Side-chain changes in a nanobody designed against D-dopachrome decarboxylase

The surface of D-dopachrome decarboxylase covered by the binder consisted mainly of one helix and its flanking loops, together with parts of neighbouring helices. The binder was a nanobody of 122 residues that reached this surface with its three binding loops, CDR1 to CDR3.

Target sequence: MPFVELDTNLPANRVPAGLEKRLCAAAASILGKPADRVNVTVRPGLTMALSGSTEPCAQLSVSSIGVVGTAEDNRSHSAHFFEFLTKELALGQDRILIRFFPLESWQIGKIGTVVTFL

Starting nanobody: QVQLVESGGGLVQAGGSLRLSCAASGSIYYIIHMGWYRQAPGKQRELVAVIFGFGTTKYADSVEGRSTISSDNAKNTVYLQLSSLKPEDTAVYYCNAEVLLATPNGDLGDYWGQGTQVTVSS

Predicted complex (target, then binder):
């Protein structure tokens, strides 16, 4: 069950329409998960500095069970997410950072319990 | 909206091989995954193999070592090579795809082909 969160200082009118659905599809394909298991949030118009600069930038947080736990996997995920983000947001690679967060099933709450017991 | 057309099924002797093809057409923005399921008479439909848009593959244990899934993304086509076929592999094989539609709303769709019969004789 991936959680994908995009933070950007781009104003909302400069974030392409439908980005949340396209990021959902991209993350499903990159992580090898069904698209109905992917949860996306896009937060435009933020006050941000990245690498000491307030120029246009984005930060992606990718949290998932079982697929973001190794450097080799995350290197591959990073390459594909950068390709997607640079195209969609028209940002240079030096204006994007990605964080990966391995999750356990007991760290995800759903229907009043944790995914471990579902 | 999206149509999946399977081909390559038929009758084959045990120990033989077949190559199944599935072509996707229609209002496709992005194919998330394509794959193959099979259903023998009186049985539940089961996964055979799936390939994701960036090349990750998954196989059912029942075909491990005897199958290879691949894709030609330029043609929106997936292939399943089955080898060392057994009578137990007799089933209708269905193509499946999860797709982001090329529509104004960008909806997700889950599509199935009509199926192609594979019959393995002893």
């Amino acid at each position: 069950m991936p959680f994908v969160e995009l933070d950007t200082n781009l104003p909302a009118n400069r974030v392409p329409a439908g980005l949340e659905k396209r990021l959902c599809a991209a993350a499903a394909s990159i992580l090898g998960k069904p698209a109905d298991r992917v949860n996306v949030t896009v937060r435009p118009g933020l006050t941000m500095a990245l690498s000491g600069s307030t120029e246009p930038c984005a930060q992606l947080s990718v949290s998932s069970i079982g697929v973001v736990g190794t450097a080799e996997d995350n290197r591959s995920h990073s390459a594909h997410f950068f390709e997607f983000l640079t195209k969609e947001l028209a940002l240079g690679q030096d204006r994007i950072l990605i964080r990966f967060f391995p999750l356990e099933s007991w760290q995800i709450g759903k229907i009043g319990t944790v995914v471990t017991f579902l | 909206q999206v149509q999946l057309v399977e081909s390559g099924g038929g009758l084959v002797q045990a120990g033989g091989s077949l190559r199944l093809s599935c072509a996707a057409s229609g209002s496709i923005y992005y194919i998330i995954h394509m794959g193959w399921y099979r259903q023998a008479p009186g049985k539940q439909r089961e996964l055979v193999a799936v390939i994701f848009g960036f090349g990750t593959t998954k196989y059912a244990d029942s075909v491990e070592g005897r199958s290879t899934i691949s894709s030609d993304n330029a043609k929106n086509t997936v292939y399943l090579q089955l080898s060392s076929l057994k009578p137990e592999d007799t089933a209708v094989y269905y193509c499946n795809a999860e797709v982001l539609l090329a529509t104004p709303n960008g909806d997700l769709g889950d599509y199935w082909g009509q199926g192609t019969q594979v019959t393995v004789s002893s």

All structures and effects on binding were computed predictions, not measurements. Residues were numbered sequentially along each chain, without an antibody numbering scheme. Each candidate was made from, and compared with, the best design so far, called the reference.

The change Leu100→Trp in CDR3 was predicted to be very harmful to binding. The leucine had rested against Arg22 and Ala25 of the target helix, whereas the tryptophan candidate could not be placed with confidence. The bulky indole probably did not fit there.

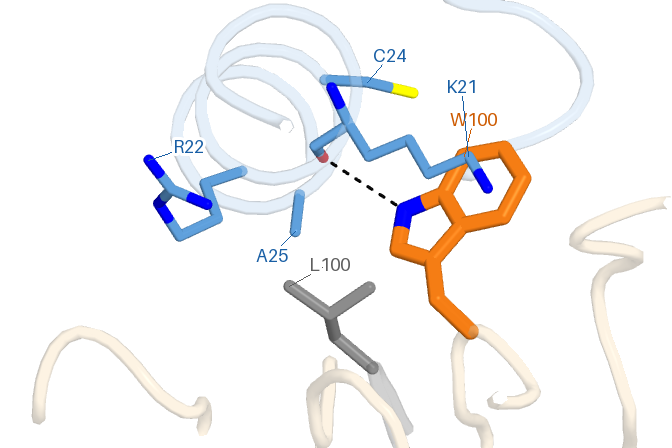
Leu100→Trp beside target Lys21, Arg22, Cys24 and Ala25, with the old side chain gray, the new one orange and target residues blue. In every panel, a dashed line is a polar contact in that particular model; the text counts only contacts that most of the models share.

With Phe52→Ser in CDR2, the modelled interaction was disfavoured. The ring had covered target Ser29 and Gly32, while the serine reached only Ser29 and hydrogen-bonded to its backbone. Binder Ile32 and His33 also gained hydrogen bonds, and binder Lys58 lost one. The new polar contacts apparently could not replace a ring lying over the exposed backbone of a glycine.

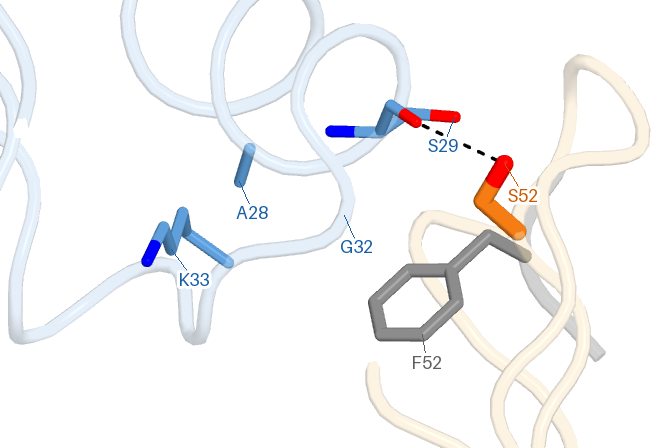
Phe52→Ser beside target Ala28, Ser29, Gly32 and Lys33.

Carrying Asp107→Gly in CDR3, the binder matched the reference in predicted binding. The salt bridge to target Lys21 disappeared, as did the contact of binder Ile32 with target Ser29. The charge pair may have been worth little, as is common when water competes for both partners. Like other ties, this change was not kept.

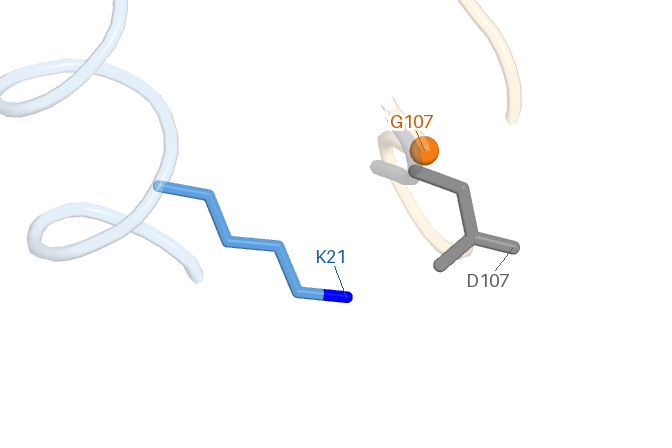
Asp107→Gly beside target Lys21.

The Asp107→Asn candidate was judged, by prediction, an equivalent binder. Its neutral amide made a hydrogen bond to target Lys21 in place of the salt bridge, again suggesting that the negative charge was dispensable.

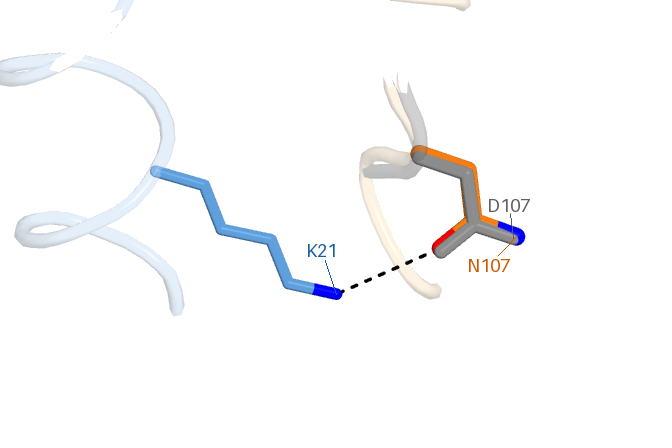
Asp107→Asn beside target Lys21.

Following Tyr29→Leu in CDR1, the nanobody was expected to bind as strongly as before. Leucine leaned on target Arg22 just as tyrosine had, so a ring seemed unnecessary. Nearby, binder Tyr30 gained contact with target Ala26 and lost its hydrogen bond to target Ser29, which bonded to the backbone of binder Ile32 instead.

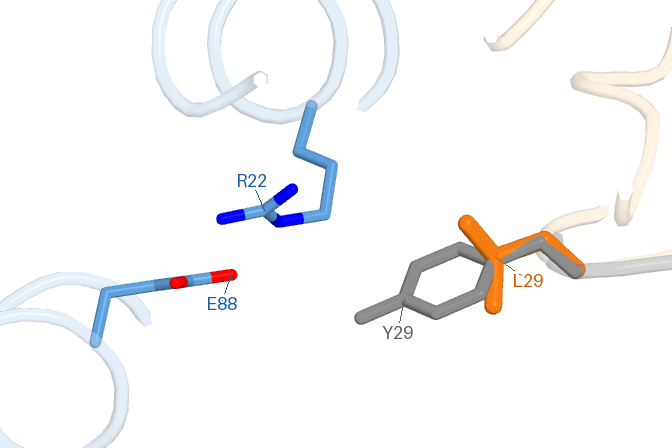
Tyr29→Leu beside target Arg22 and Glu88.

Tyr29→Phe was classed as reducing predicted affinity. The contact with target Arg22 gave way to a complex with no reliable arrangement. Since leucine also lacks a hydroxyl and had been tolerated, loss of that group was not a sufficient explanation, and the contacts offered no other.

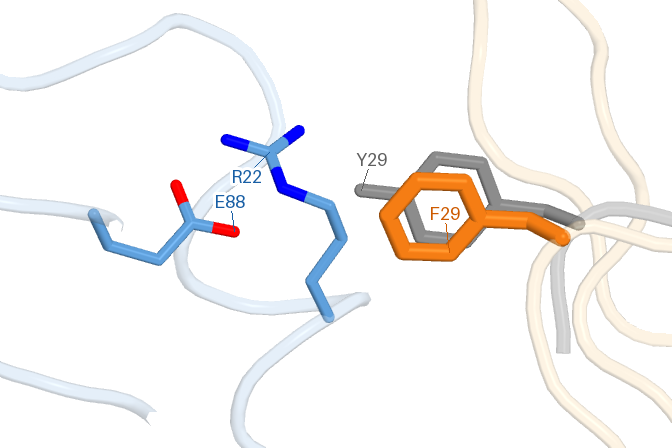
Tyr29→Phe beside target Arg22 and Glu88.

For computed binding, Lys58→Ile in CDR2 was inconsequential. The lysine had donated a hydrogen bond to the backbone of target Gly32, and isoleucine made no lasting contact. A bond from so flexible a side chain presumably contributed little.

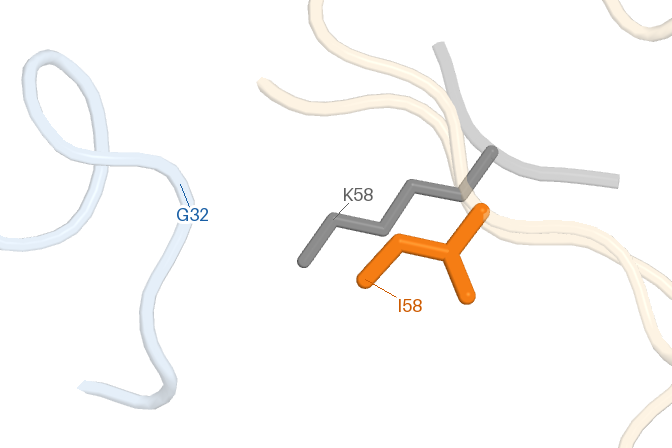
Lys58→Ile beside target Gly32.

With Phe54→Pro in CDR2, the predicted interaction was favoured, and this candidate became the reference. Proline met the same target residues as the phenyl ring, namely Ser29, Ile30 and His80, while the backbone of binder Ile32 gained a hydrogen bond to Ser29. That bond had also appeared in candidates that did not improve, so the benefit may have come from proline stiffening the loop in a suitable shape.

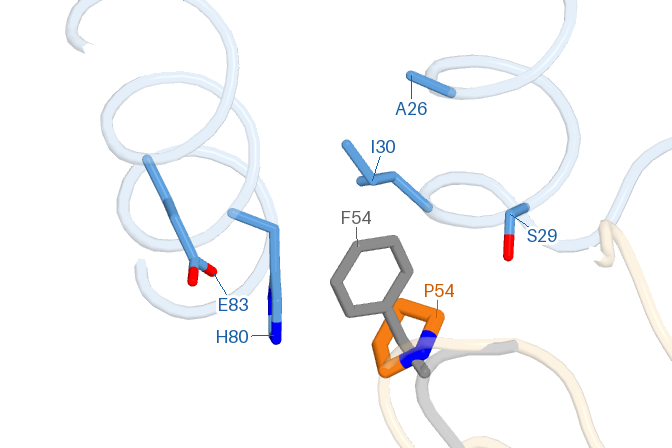
Phe54→Pro beside target Ser29, Ile30 and His80.

Carrying Glu98→Ile in CDR3, the binder formed a far weaker modelled interaction than the reference. Glutamate had lain against target Ala35. Isoleucine did not, and binder Leu108 also lost hold of that alanine. A new hydrogen bond between binder Tyr29 and target Glu88 evidently did not compensate for this loosening of CDR3.

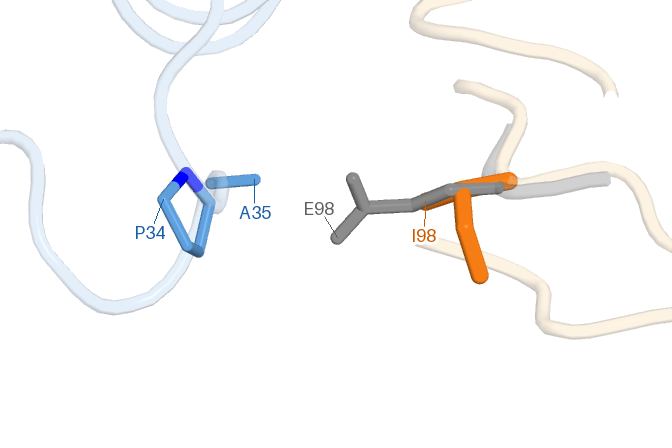
Glu98→Ile beside target Pro34 and Ala35.

For Phe52→Tyr, the computed verdict was an equivalent binder. Tyrosine covered target Ser29 and Gly32 as phenylalanine had. Set beside the serine result, this suggested that the ring was the useful feature and an added hydroxyl made no difference.

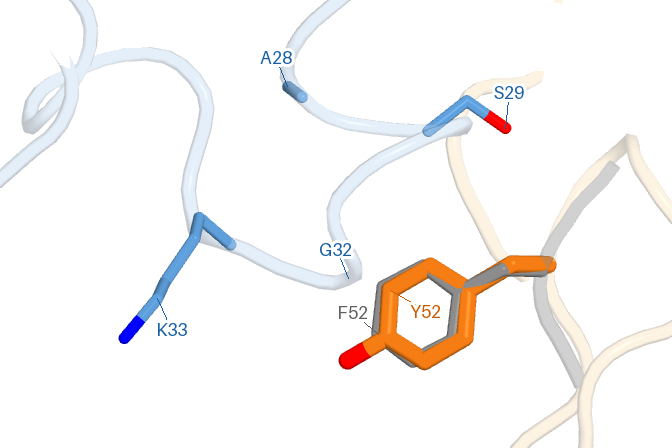
Phe52→Tyr beside target Ala28, Ser29, Gly32 and Lys33.

After Ile32→Leu in CDR1, the nanobody was predicted to bind far more weakly. Isoleucine had fitted against target Ala25, Ala28 and Ser29, with a backbone hydrogen bond to the serine, but the leucine candidate had no dependable placement. The two side chains are isomers, which pointed to the position of the branch as the cause.

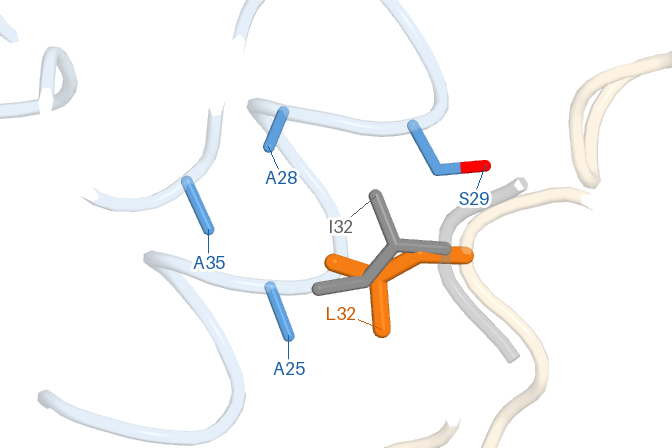
Ile32→Leu beside target Ala25, Ala28, Ser29 and Ala35.

Leu108→Phe in CDR3 was classed as enhancing predicted affinity and joined Pro54 in the reference. Leucine had touched only target Ala35, whereas phenylalanine also reached Cys24 and Ala25. Binder Leu100 gained contact with target Lys21 as well. The broad ring probably filled space left open by the small target side chains.

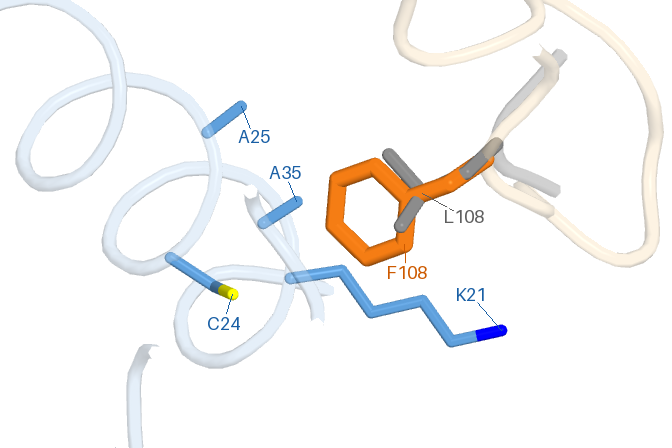
Leu108→Phe beside target Lys21, Cys24, Ala25 and Ala35.

For modelled binding, Phe108→Arg was very harmful. Arginine kept contact only with target Ala35, and target Lys21 lost both its contact with binder Leu100 and its salt bridge to binder Asp107. A positive charge seemed poorly suited to a nonpolar patch bordered by a lysine.

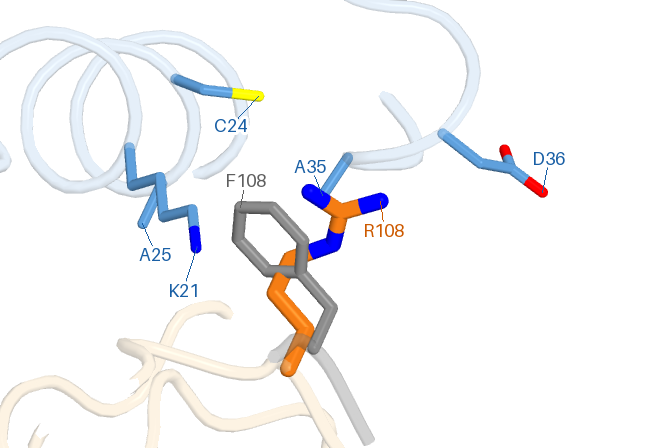
Phe108→Arg beside target Lys21, Cys24, Ala25, Ala35 and Asp36.

When Ile32→Leu was repeated on the reference containing Phe108, the predicted interaction was disfavoured. This time the complex could be placed. Leucine kept target Ala25 and the backbone bond to Ser29 but no longer nestled against Ala28 or Ser29, supporting the inference of a shape mismatch. Binder Tyr30 exchanged its contact with target Ala26 for a hydrogen bond to Ser29.

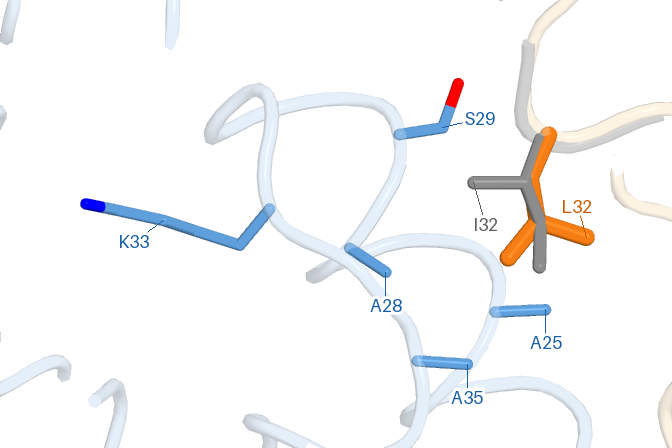
Ile32→Leu beside target Ala25, Ala28, Ser29, Lys33 and Ala35.

Carrying Gly106→Trp in CDR3, the binder formed a stronger computed interaction than the reference and replaced it. Glycine had offered only a backbone hydrogen bond to target Lys21. Tryptophan retained it and spread over target Gly18, Lys21 and Arg22, plausibly burying the nonpolar stems of the two basic residues. The salt bridge from binder Asp107 was lost, and binder Tyr30 again traded target Ala26 for a bond to Ser29.

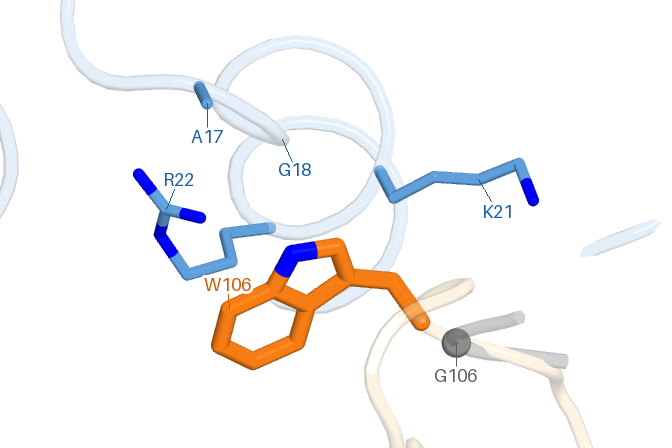
Gly106→Trp beside target Ala17, Gly18, Lys21 and Arg22.

The Leu100→Met candidate was judged, by prediction, an impaired binder. Both side chains touched target Lys21, Arg22 and Ala25, so the contacts did not explain the loss. Together with the tryptophan result at this position, it hinted at a preference for a compact, branched residue.

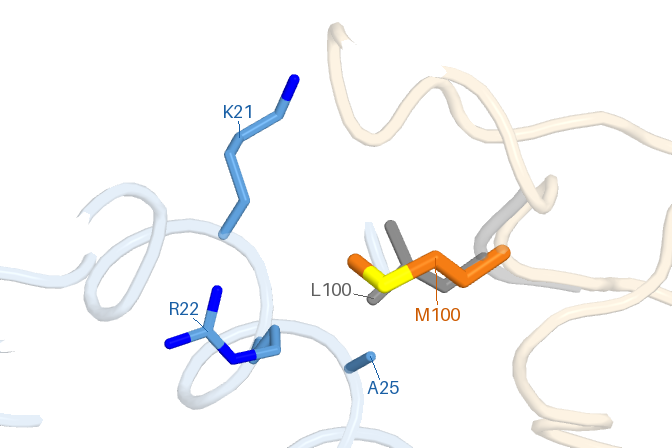
Leu100→Met beside target Lys21, Arg22 and Ala25.

Following Glu98→Arg, binding was expected to be far weaker. Glutamate had rested on target Ala35 and hydrogen-bonded to its backbone, while arginine only grazed it. Hydrogen bonds from binder Tyr30 and Asn105 vanished too, along with a contact between binder Phe108 and target Lys21. Neither an arginine nor an isoleucine side chain can accept a bond from a backbone amide, which may partly explain why both fared badly.

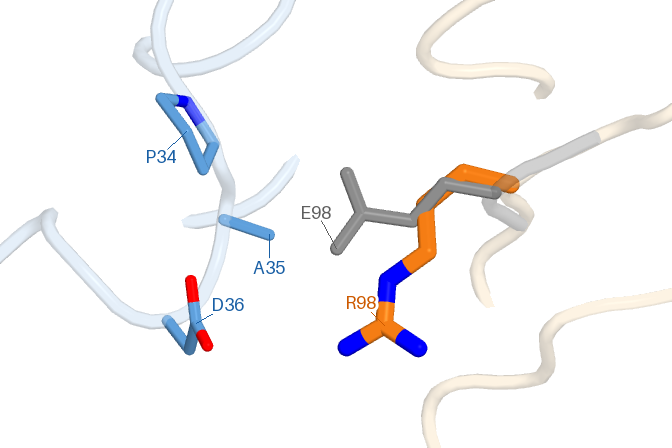
Glu98→Arg beside target Pro34, Ala35 and Asp36.

Tyr30→Leu in CDR1 was classed as neutral for predicted affinity. Leucine stayed against target Ala25 but gave up both packing and hydrogen bonding with Ser29. Binder Phe52, Trp106 and Phe108 lost some contact, while binder Tyr29 gained a bond to target Glu88. Either these shifts balanced or the lost contacts mattered little.

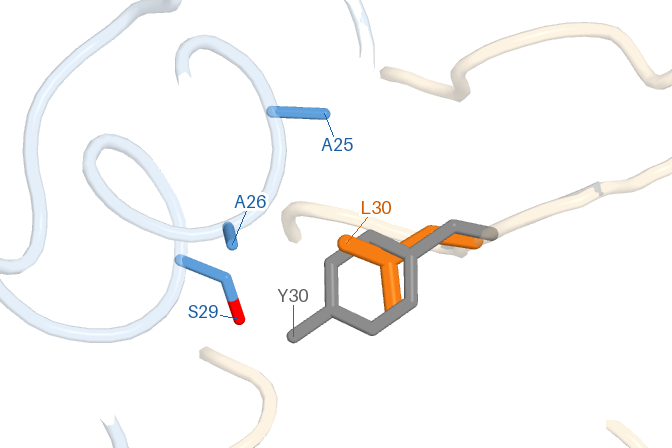
Tyr30→Leu beside target Ala25, Ala26 and Ser29.

Phe108→Asp was harmful to computed binding. The ring had spanned target Lys21, Cys24, Ala25 and Ala35, but aspartate scarcely reached Lys21 and Ala35, and binder Asn105 and Trp106 lost their backbone bonds to that lysine. With both charges disfavoured, the site appeared to need nonpolar bulk.

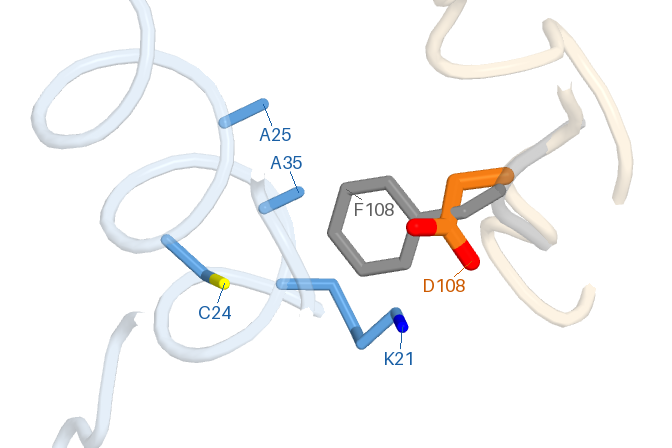
Phe108→Asp beside target Lys21, Cys24, Ala25 and Ala35.

The best design overall combined Phe54→Pro, Leu108→Phe and Gly106→Trp. It was predicted to bind far better than the starting nanobody, and its interface was modelled with confidence.

Final nanobody: QVQLVESGGGLVQAGGSLRLSCAASGSIYYIIHMGWYRQAPGKQRELVAVIFGPGTTKYADSVEGRSTISSDNAKNTVYLQLSSLKPEDTAVYYCNAEVLLATPNWDFGDYWGQGTQVTVSS

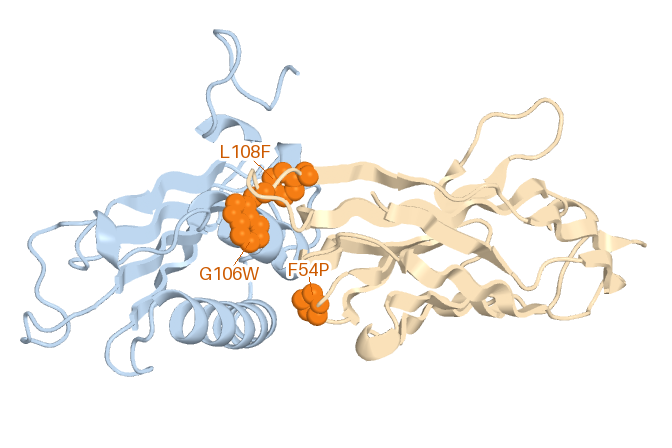
The final complex, with the target pale blue, the binder pale orange and the changed side chains Pro54, Trp106 and Phe108 as orange spheres.

Taken together, the predictions favoured a binder that covered the target helix with closely fitting nonpolar side chains. In CDR3 this meant tryptophan at 106 over target Gly18, Lys21 and Arg22, phenylalanine at 108 over target Cys24, Ala25 and Ala35, and a compact leucine at 100. The polar exception was Glu98, which met the backbone of target Ala35. Around target Ser29, the preferred binder residues were isoleucine at 32, an aromatic ring at 52 and proline at 54. Binder positions 30, 58 and 107 tolerated the loss of their polar contacts, and position 29 accepted leucine though not phenylalanine. The predictions argued against a charge at 108, a longer or bulkier residue at 100, a shifted branch at 32, loss of the ring at 52, and a nonpolar or positive replacement for Glu98.